Student: What surface does this minibinder cover on the bacterial 16S rRNA methyltransferase RsmD?

The target is: MKILSGKFKNQTIFFSKKFKYRPTTSIVRKSLFDALNSLENKDFLDMYAGSGMIGFEASSRGADNVTFIEMNKQHMMQIRKSAESIDFNNFNFLVRDSLRFLRKCDKYDIIFADPPYGIGNLSLLVELACKKLNPGGIFILECSKNESLAGYYKSGKFGDTQLLYWKV

The starting binder is: QEFLEFVLEEAKEYVAQGRTIQEFKDMVYEVFMDSLNYDPDSDDDGFLLEELKEVMELLNKFEKENQ

Folding the sequences together gives this model.
């Protein structure tokens, strides 16, 4: 998979076929980052990072700091492998449960989450993430199109998935 | 067990690419240590330290067998 735009455009991000879930598609990634303002001086959090594709795209598009949260150490090792070819000094790689991390973490300007289907408690995830936004910050959730959540100001649908956006 | 099998497979790929087992061990160490340094009060840190010890023992054995 390749970064779509920015400083690291066309850099390859490793994606293991051994992992069972699909990465966020290029159409979804384009829509996500087109909806965001400039990432300069922004702290970006990629929760349930998987391959890290979203966090790497954010680094390429000018984010100041990118943090990856991924509980699966195999996924994190692949994220670090991909990061070796990217000339960016402000990556943070944390093997943590995303909800436990949110309860204690610092605030971020942009938080993205793509949790596995069926984990439950998406309303709790939204609540916790929004409390960890700096003023003017944005939380984005990728989830099943059938999820019914409240309080978002923007949405987009992409086949069986959707992006929902919250702002503080 | 599935995690340890994954780690050995990745170590073999490093060696096949002409990289050292020590380079792989350093990367694995950094993955665990970055996580350990975030929240000193977390109970998860004990679990991570035990996993790190187990992984390093495995990689040390692999390294000796491939000298």
């Amino acid at each position: 998979m390749k970064i779509l735009s920015g400083k690291f455009k066309n850099q390859t991000i490793f994606f293991s076929k051994k992992f069972k879930y699909r990465p966020t598609t290029s159409i979804v990634r384009k829509s996500l980052f087109d909806a965001l303002n400039s990432l300069e001086n922004k702290d970006f959090l990629d929760m349930y990072a998987g391959s890290g594709m979203i966090g790497f795209e954010a680094s390429s598009r000018g984010a100041d700091n990118v943090t990856f949260i991924e509980m699966n150490k195999q996924h994190m090792m692949q994220i670090r492998k991909s990061a070796e070819s990217i000339d960016f000094n402000n990556f943070n790689f944390l093997v943590r449960d995303s909800l436990r991390f949110l309860r204690k973490c610092d605030k971020y300007d942009i938080i993205f989450a793509d949790p596995p289907y069926g984990i439950g408690n998406l309303s709790l995830l939204v609540e916790l993430a929004c409390k960890k936004l700096n003023p003017g910050g944005i939380f984005i959730l990728e989830c099943s199109k059938n999820e019914s959540l409240a309080g978002y100001y923007k949405s987009g649908k992409f086949g069986d998935t959707q992006l929902l956006y919250w702002k503080v | 067990q599935e995690f340890l099998e994954f780690v050995l497979e990745e170590a073999k790929e490093y060696v096949a690419q002409g990289r050292t087992i020590q380079e792989f061990k350093d990367m694995v160490y950094e993955v665990f240590m970055d996580s350990l340094n975030y929240d000193p009060d977390s109970d998860d840190d004990g679990f991570l330290l035990e996993e790190l010890k187990e992984v390093m023992e495995l990689l040390n054995k692999f390294e000796k067998e491939n000298q």

Tutor: It covers a helix bearing two methionines amid charged residues, plus a neighbouring strand and loops. All structures and binding outcomes here are computed, not measured.

Student: What comes of D to G at position 39 and D to N at position 44?

Tutor: Predicted binding is weaker, so the start remains the baseline. The binder's loop residue D39 and third-helix D44 form salt bridges with target K104 and R100. Losing those charges may hurt, though the variant cannot be placed reliably.

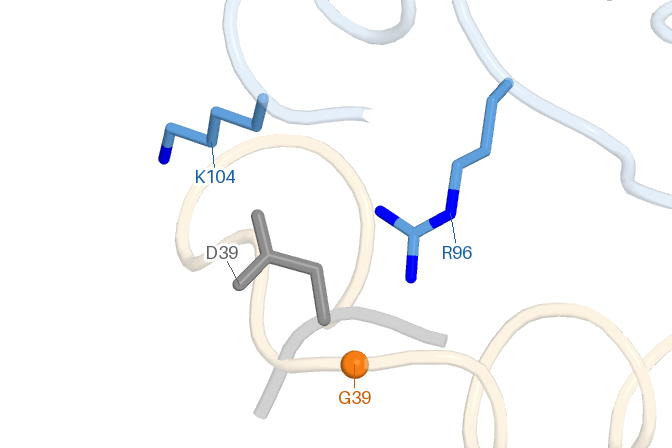
D to G at position 39, with the old side chain gray, the new orange, and target R96 and K104 blue. The close-ups each come from a single predicted structure, whose polar contacts are dashed; the discussion ignores those that don't recur across predictions.

Student: And V to I at position 31?

Tutor: Predicted affinity is essentially unchanged, and the baseline stays. V31, in the binder's second helix, rests against target M76 and R80. One more carbon seems tolerable, although its placement is uncertain.

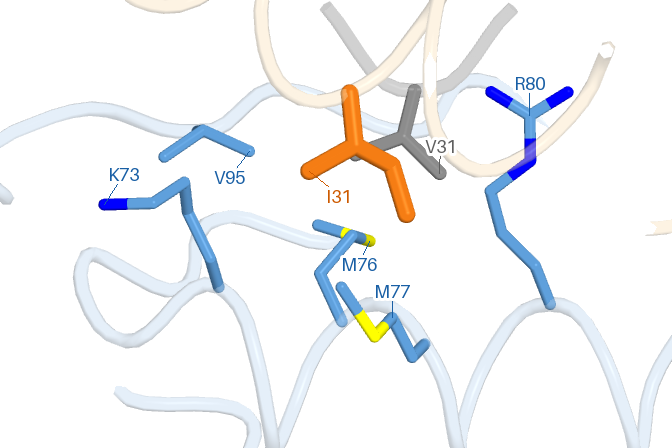
V to I at position 31, near target M76, M77 and R80.

Student: What about D to G at position 44, D to Y at position 45 and K to A at position 53?

Tutor: This is a poorer predicted binder, and is dropped. Of these third-helix residues, only D44 steadily contacts the target, at R100. The new arrangement is unclear, but removing that salt bridge again accompanies a setback.

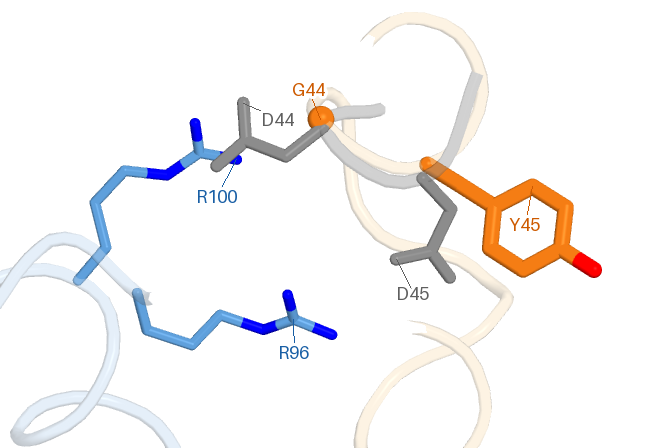
D to G at position 44 and D to Y at position 45, overlaid on the earlier pose beside target R96 and R100.

Student: S to A at position 35, with Y to H at position 38?

Tutor: Predicted affinity is higher, making this the baseline. Binder A35 loses serine's hydrogen bonds but still lies against target V95, which may suit a small nonpolar group. In the loop, H38 meets target R96, whereas tyrosine met L94 and F101. Either change could be responsible.

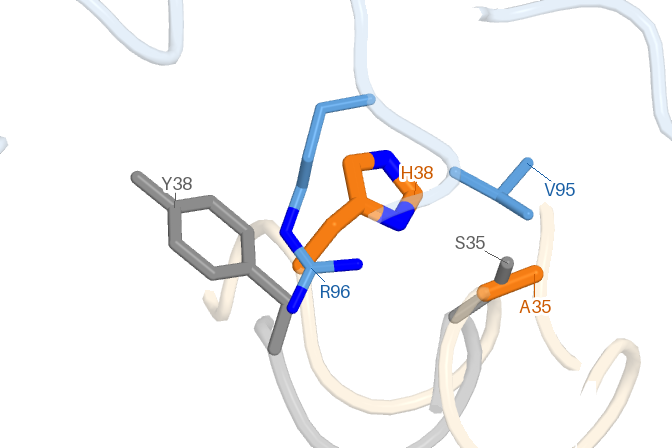
S to A at position 35 and Y to H at position 38, with target V95 and R96.

Student: How does V to Y at position 31 fare?

Tutor: Predicted binding is far weaker, so valine stays. In this baseline it nestles against target K73 and M77. No dependable pose emerges for tyrosine, whose ring is probably too bulky where isoleucine is tolerated.

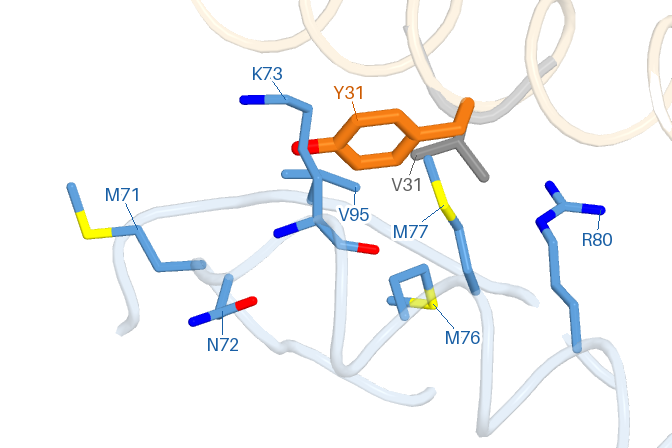
V to Y at position 31, overlaid on the earlier pose beside target K73, M76 and M77.

Student: And E to A at position 2?

Tutor: Predicted affinity holds level, and the change is not kept. Both side chains merely graze target Q74 from the binder's tip, suggesting the charge matters little.

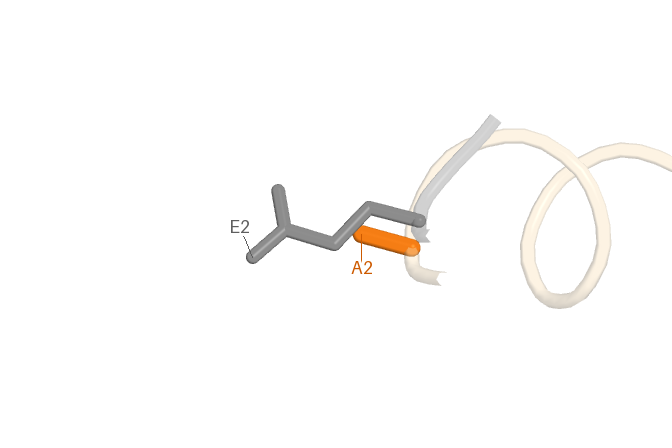
E to A at position 2, with no target residue close enough to draw.

Student: What of E to Q at position 10, F to D at position 32, D to E at position 34 and L to S at position 48?

Tutor: They make a far poorer predicted binder and are discarded. In the baseline, E10 pairs with target K81, F32 and L48 lean on target K73, and D34 engages target L94, V95 and R96. Lost packing or altered charge placement could matter, but the new geometry is unresolved.

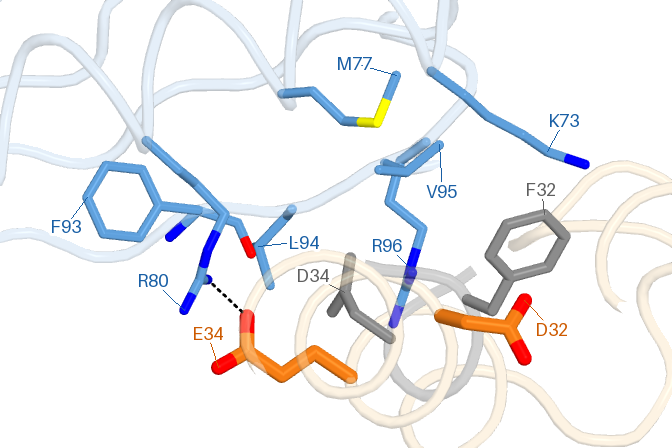
D to E at position 34 and F to D at position 32, with target K73, V95 and R96.

Student: F to M at position 32, plus E to D at position 51?

Tutor: Predicted affinity is much lower, so neither stays. Both original residues hold target K73, one by packing, the other by a salt bridge. Lysine's long, charged side chain may prefer a ring alongside and an acid with more reach, though no trustworthy pose confirms this.

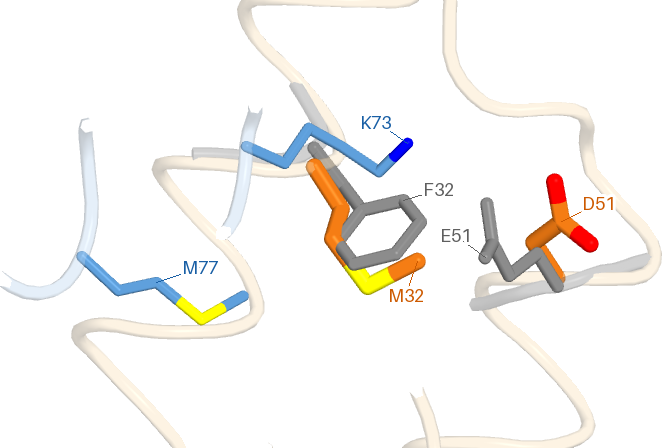
F to M at position 32 and E to D at position 51, overlaid on the earlier pose beside target K73 and M77.

Student: How about V to I at position 7, D to M at position 34, A to W at position 35 and E to D at position 51?

Tutor: Predicted binding is far weaker, and the baseline stands. Binder V7 touches target M77, E51 pairs with target K73, and D34 and A35 meet the target strand. Removing an acid and adding bulk beside that strand are plausible causes, but the variant's placement is uncertain.

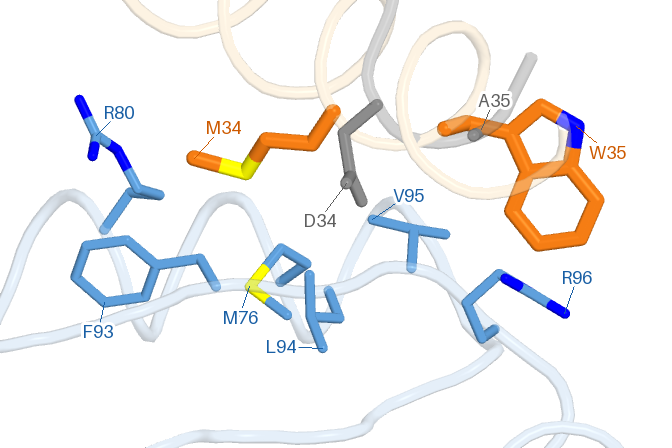
D to M at position 34 and A to W at position 35, near target L94, V95 and R96.

Student: What does E to K at position 30 do?

Tutor: It gives a far better predicted binder, the new baseline. Surprisingly, this second-helix position trades a salt bridge with target R80 for packing against it, despite their like charges. Meanwhile binder D34 gains a bridge to R80 and contact with target F93, and V31 reaches target M76. Some contacts disappear, but freeing R80 for D34 may outweigh them.

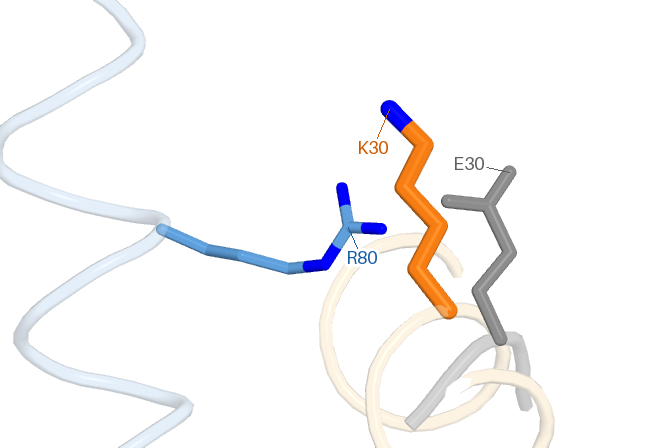
E to K at position 30, beside target R80.

Student: And F to Q at position 3 with D to S at position 34?

Tutor: Predicted affinity is much lower, so both are dropped. Binder Q3 loses the ring's packing on target K73, Q74 and M77. S34 keeps the backbone hydrogen bonds but loses target R80 and F93. This round cannot separate those losses.

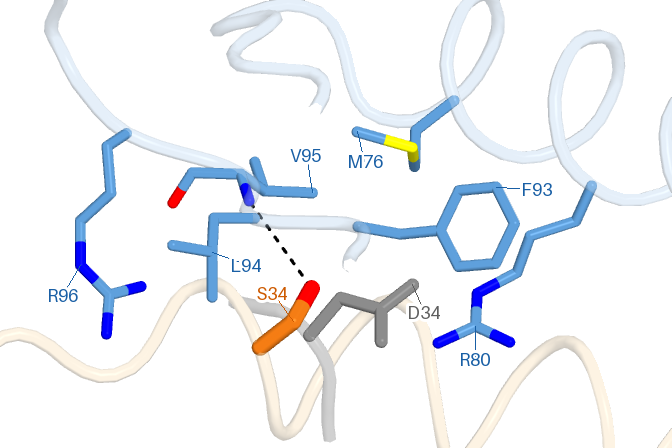
D to S at position 34, with target R80, F93, V95 and R96.

Student: Suppose F to Q at position 3 comes with M to L at position 27, F to Y at position 32 and L to I at position 48?

Tutor: Predicted binding is stronger, and all four enter the baseline. Binder Q3 hydrogen-bonds to target Q74, L27 retains only target R80, and Y32 keeps a ring against target K73. Binder positions 48 and 51 lose K73, so the contacts explain the gain poorly. Still, serine now looks the likelier culprit in the previous round.

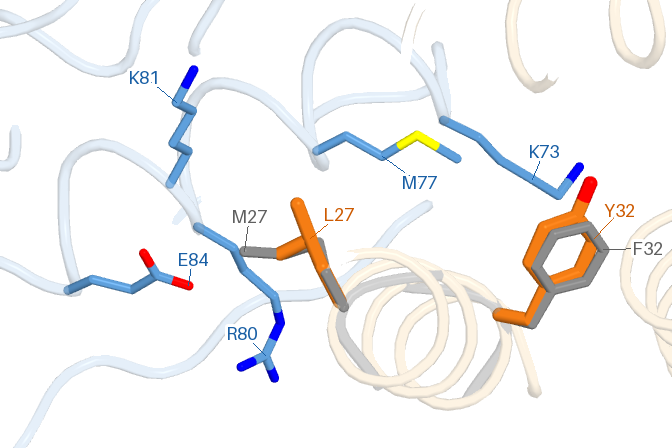
M to L at position 27 and F to Y at position 32, with target K73, M77 and R80.

Student: Q to M at position 1, V to R at position 15 and I to V at position 21?

Tutor: This is a better predicted binder and becomes the baseline. M1 gains a backbone hydrogen bond to target Q74, and L27 reaches target M77. Positions 15 and 21 have no steady target contact before or after, so any contribution is presumably indirect.

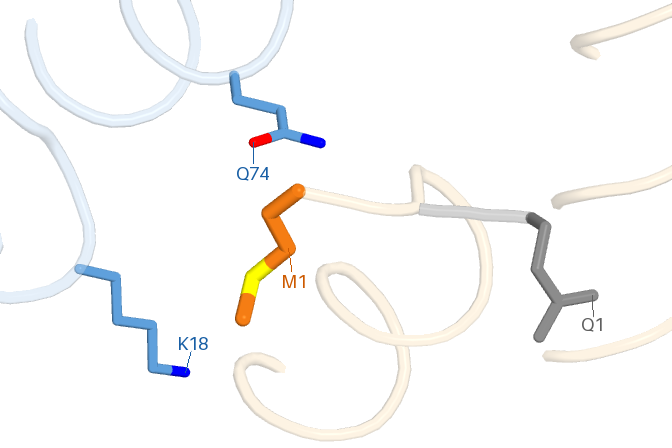
Q to M at position 1, with target K18 and Q74.

Student: What about E to D at position 10 and K to R at position 30?

Tutor: Predicted binding is much weaker, and neither is kept. Binder E10 only brushes target Q78, whereas D10 bonds with target K18 and Q74. R30 adds a bridge to target E84. However, binder M1 and Q3 lose their bonds to Q74, and F6 leaves target M77. The new pairings may displace more valuable ones.

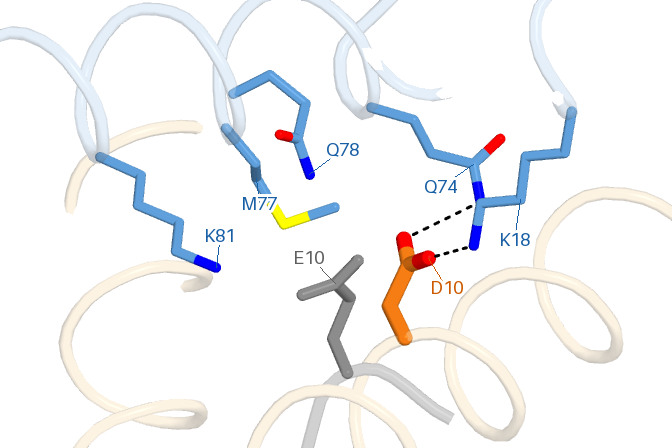
E to D at position 10, near target K18, Q74 and Q78.

Student: And E to Q at position 9?

Tutor: Predicted affinity is about the same, leaving the baseline in place. The first helix loses a salt bridge to target K18, which apparently contributes little.

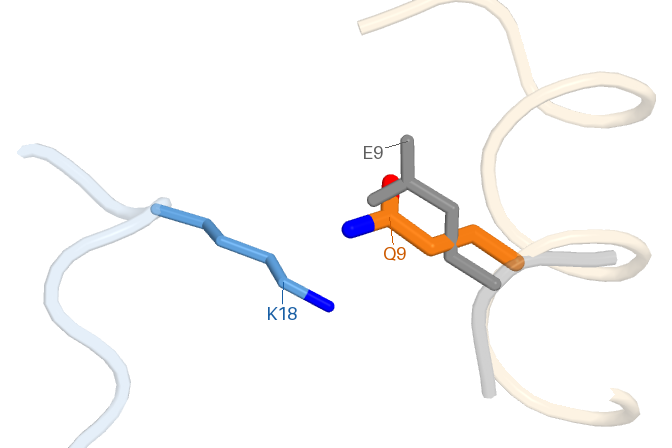
E to Q at position 9, beside target K18.

Student: D to S at position 34, N to D at position 37 and D to I at position 44?

Tutor: The result is a far poorer predicted binder, which is set aside. Binder D37 and D39 replace D44 in pairing with target R100, but S34 again loses target R80 and F93, and M1 loses its bond to target Q74. The new loop bridges seemingly cannot compensate.

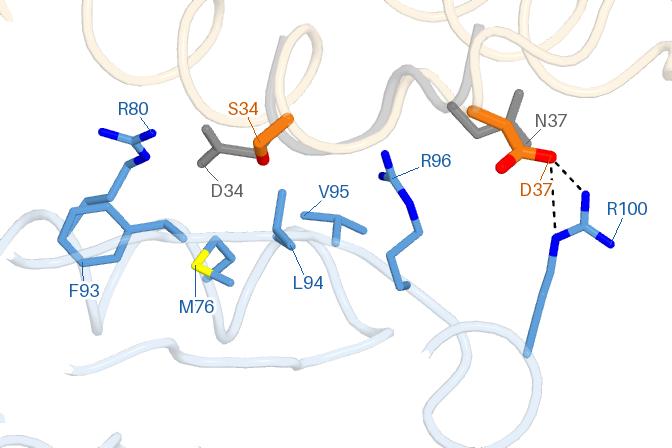
D to S at position 34 and N to D at position 37, with target R80, F93 and R100.

Student: E to T at position 10, with D to S at position 34?

Tutor: Predicted affinity is far lower, so the baseline holds. Binder E10 hardly reaches target Q78, making the loss of D34's acid the stronger suspect, though the variant has no reliable pose.

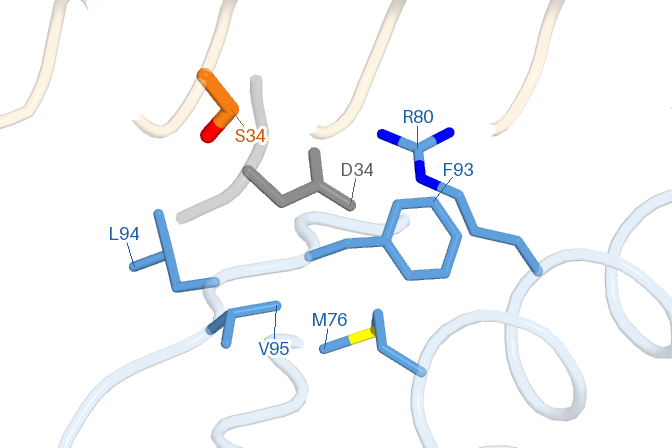
D to S at position 34, overlaid on the earlier pose beside target R80, F93 and V95.

Student: Which design is best overall?

Tutor: The baseline from round thirteen, with far stronger predicted binding than the start: MEQLEFVLEEAKEYRAQGRTVQEFKDLVYKVYMDALNHDPDSDDDGFILEELKEVMELLNKFEKENQ

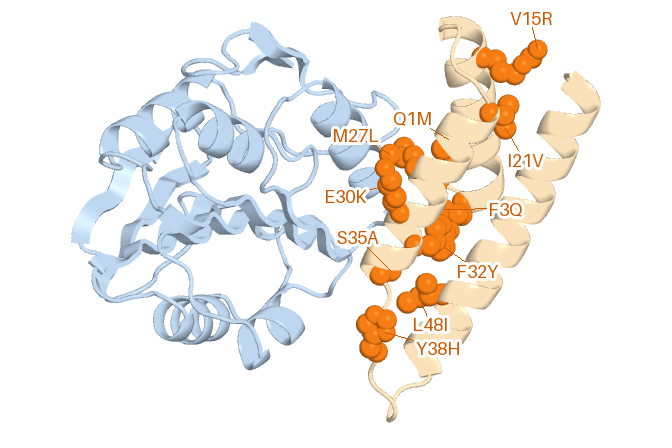
The final complex, with the target pale blue, the binder pale orange and changed side chains as orange spheres.

Student: So what does this target want?

Tutor: The predictions favor nonpolar side chains around target M77, supplied by binder F6, F24, L27, V28 and V31, with position 31 kept compact. They favor a ring at position 32 against target K73, a small residue at 35 beside target V95, and hydrogen bonds from the binder's tip to target Q74.

They also favor aspartate at 34 for target R80 and at 44 for target R100. Every replacement of either accompanies weaker predicted binding, though always alongside other changes. At position 30 they prefer lysine, and they discourage an acid there, bulk at 31, and extra salt bridges gained at the expense of existing packing and hydrogen bonds.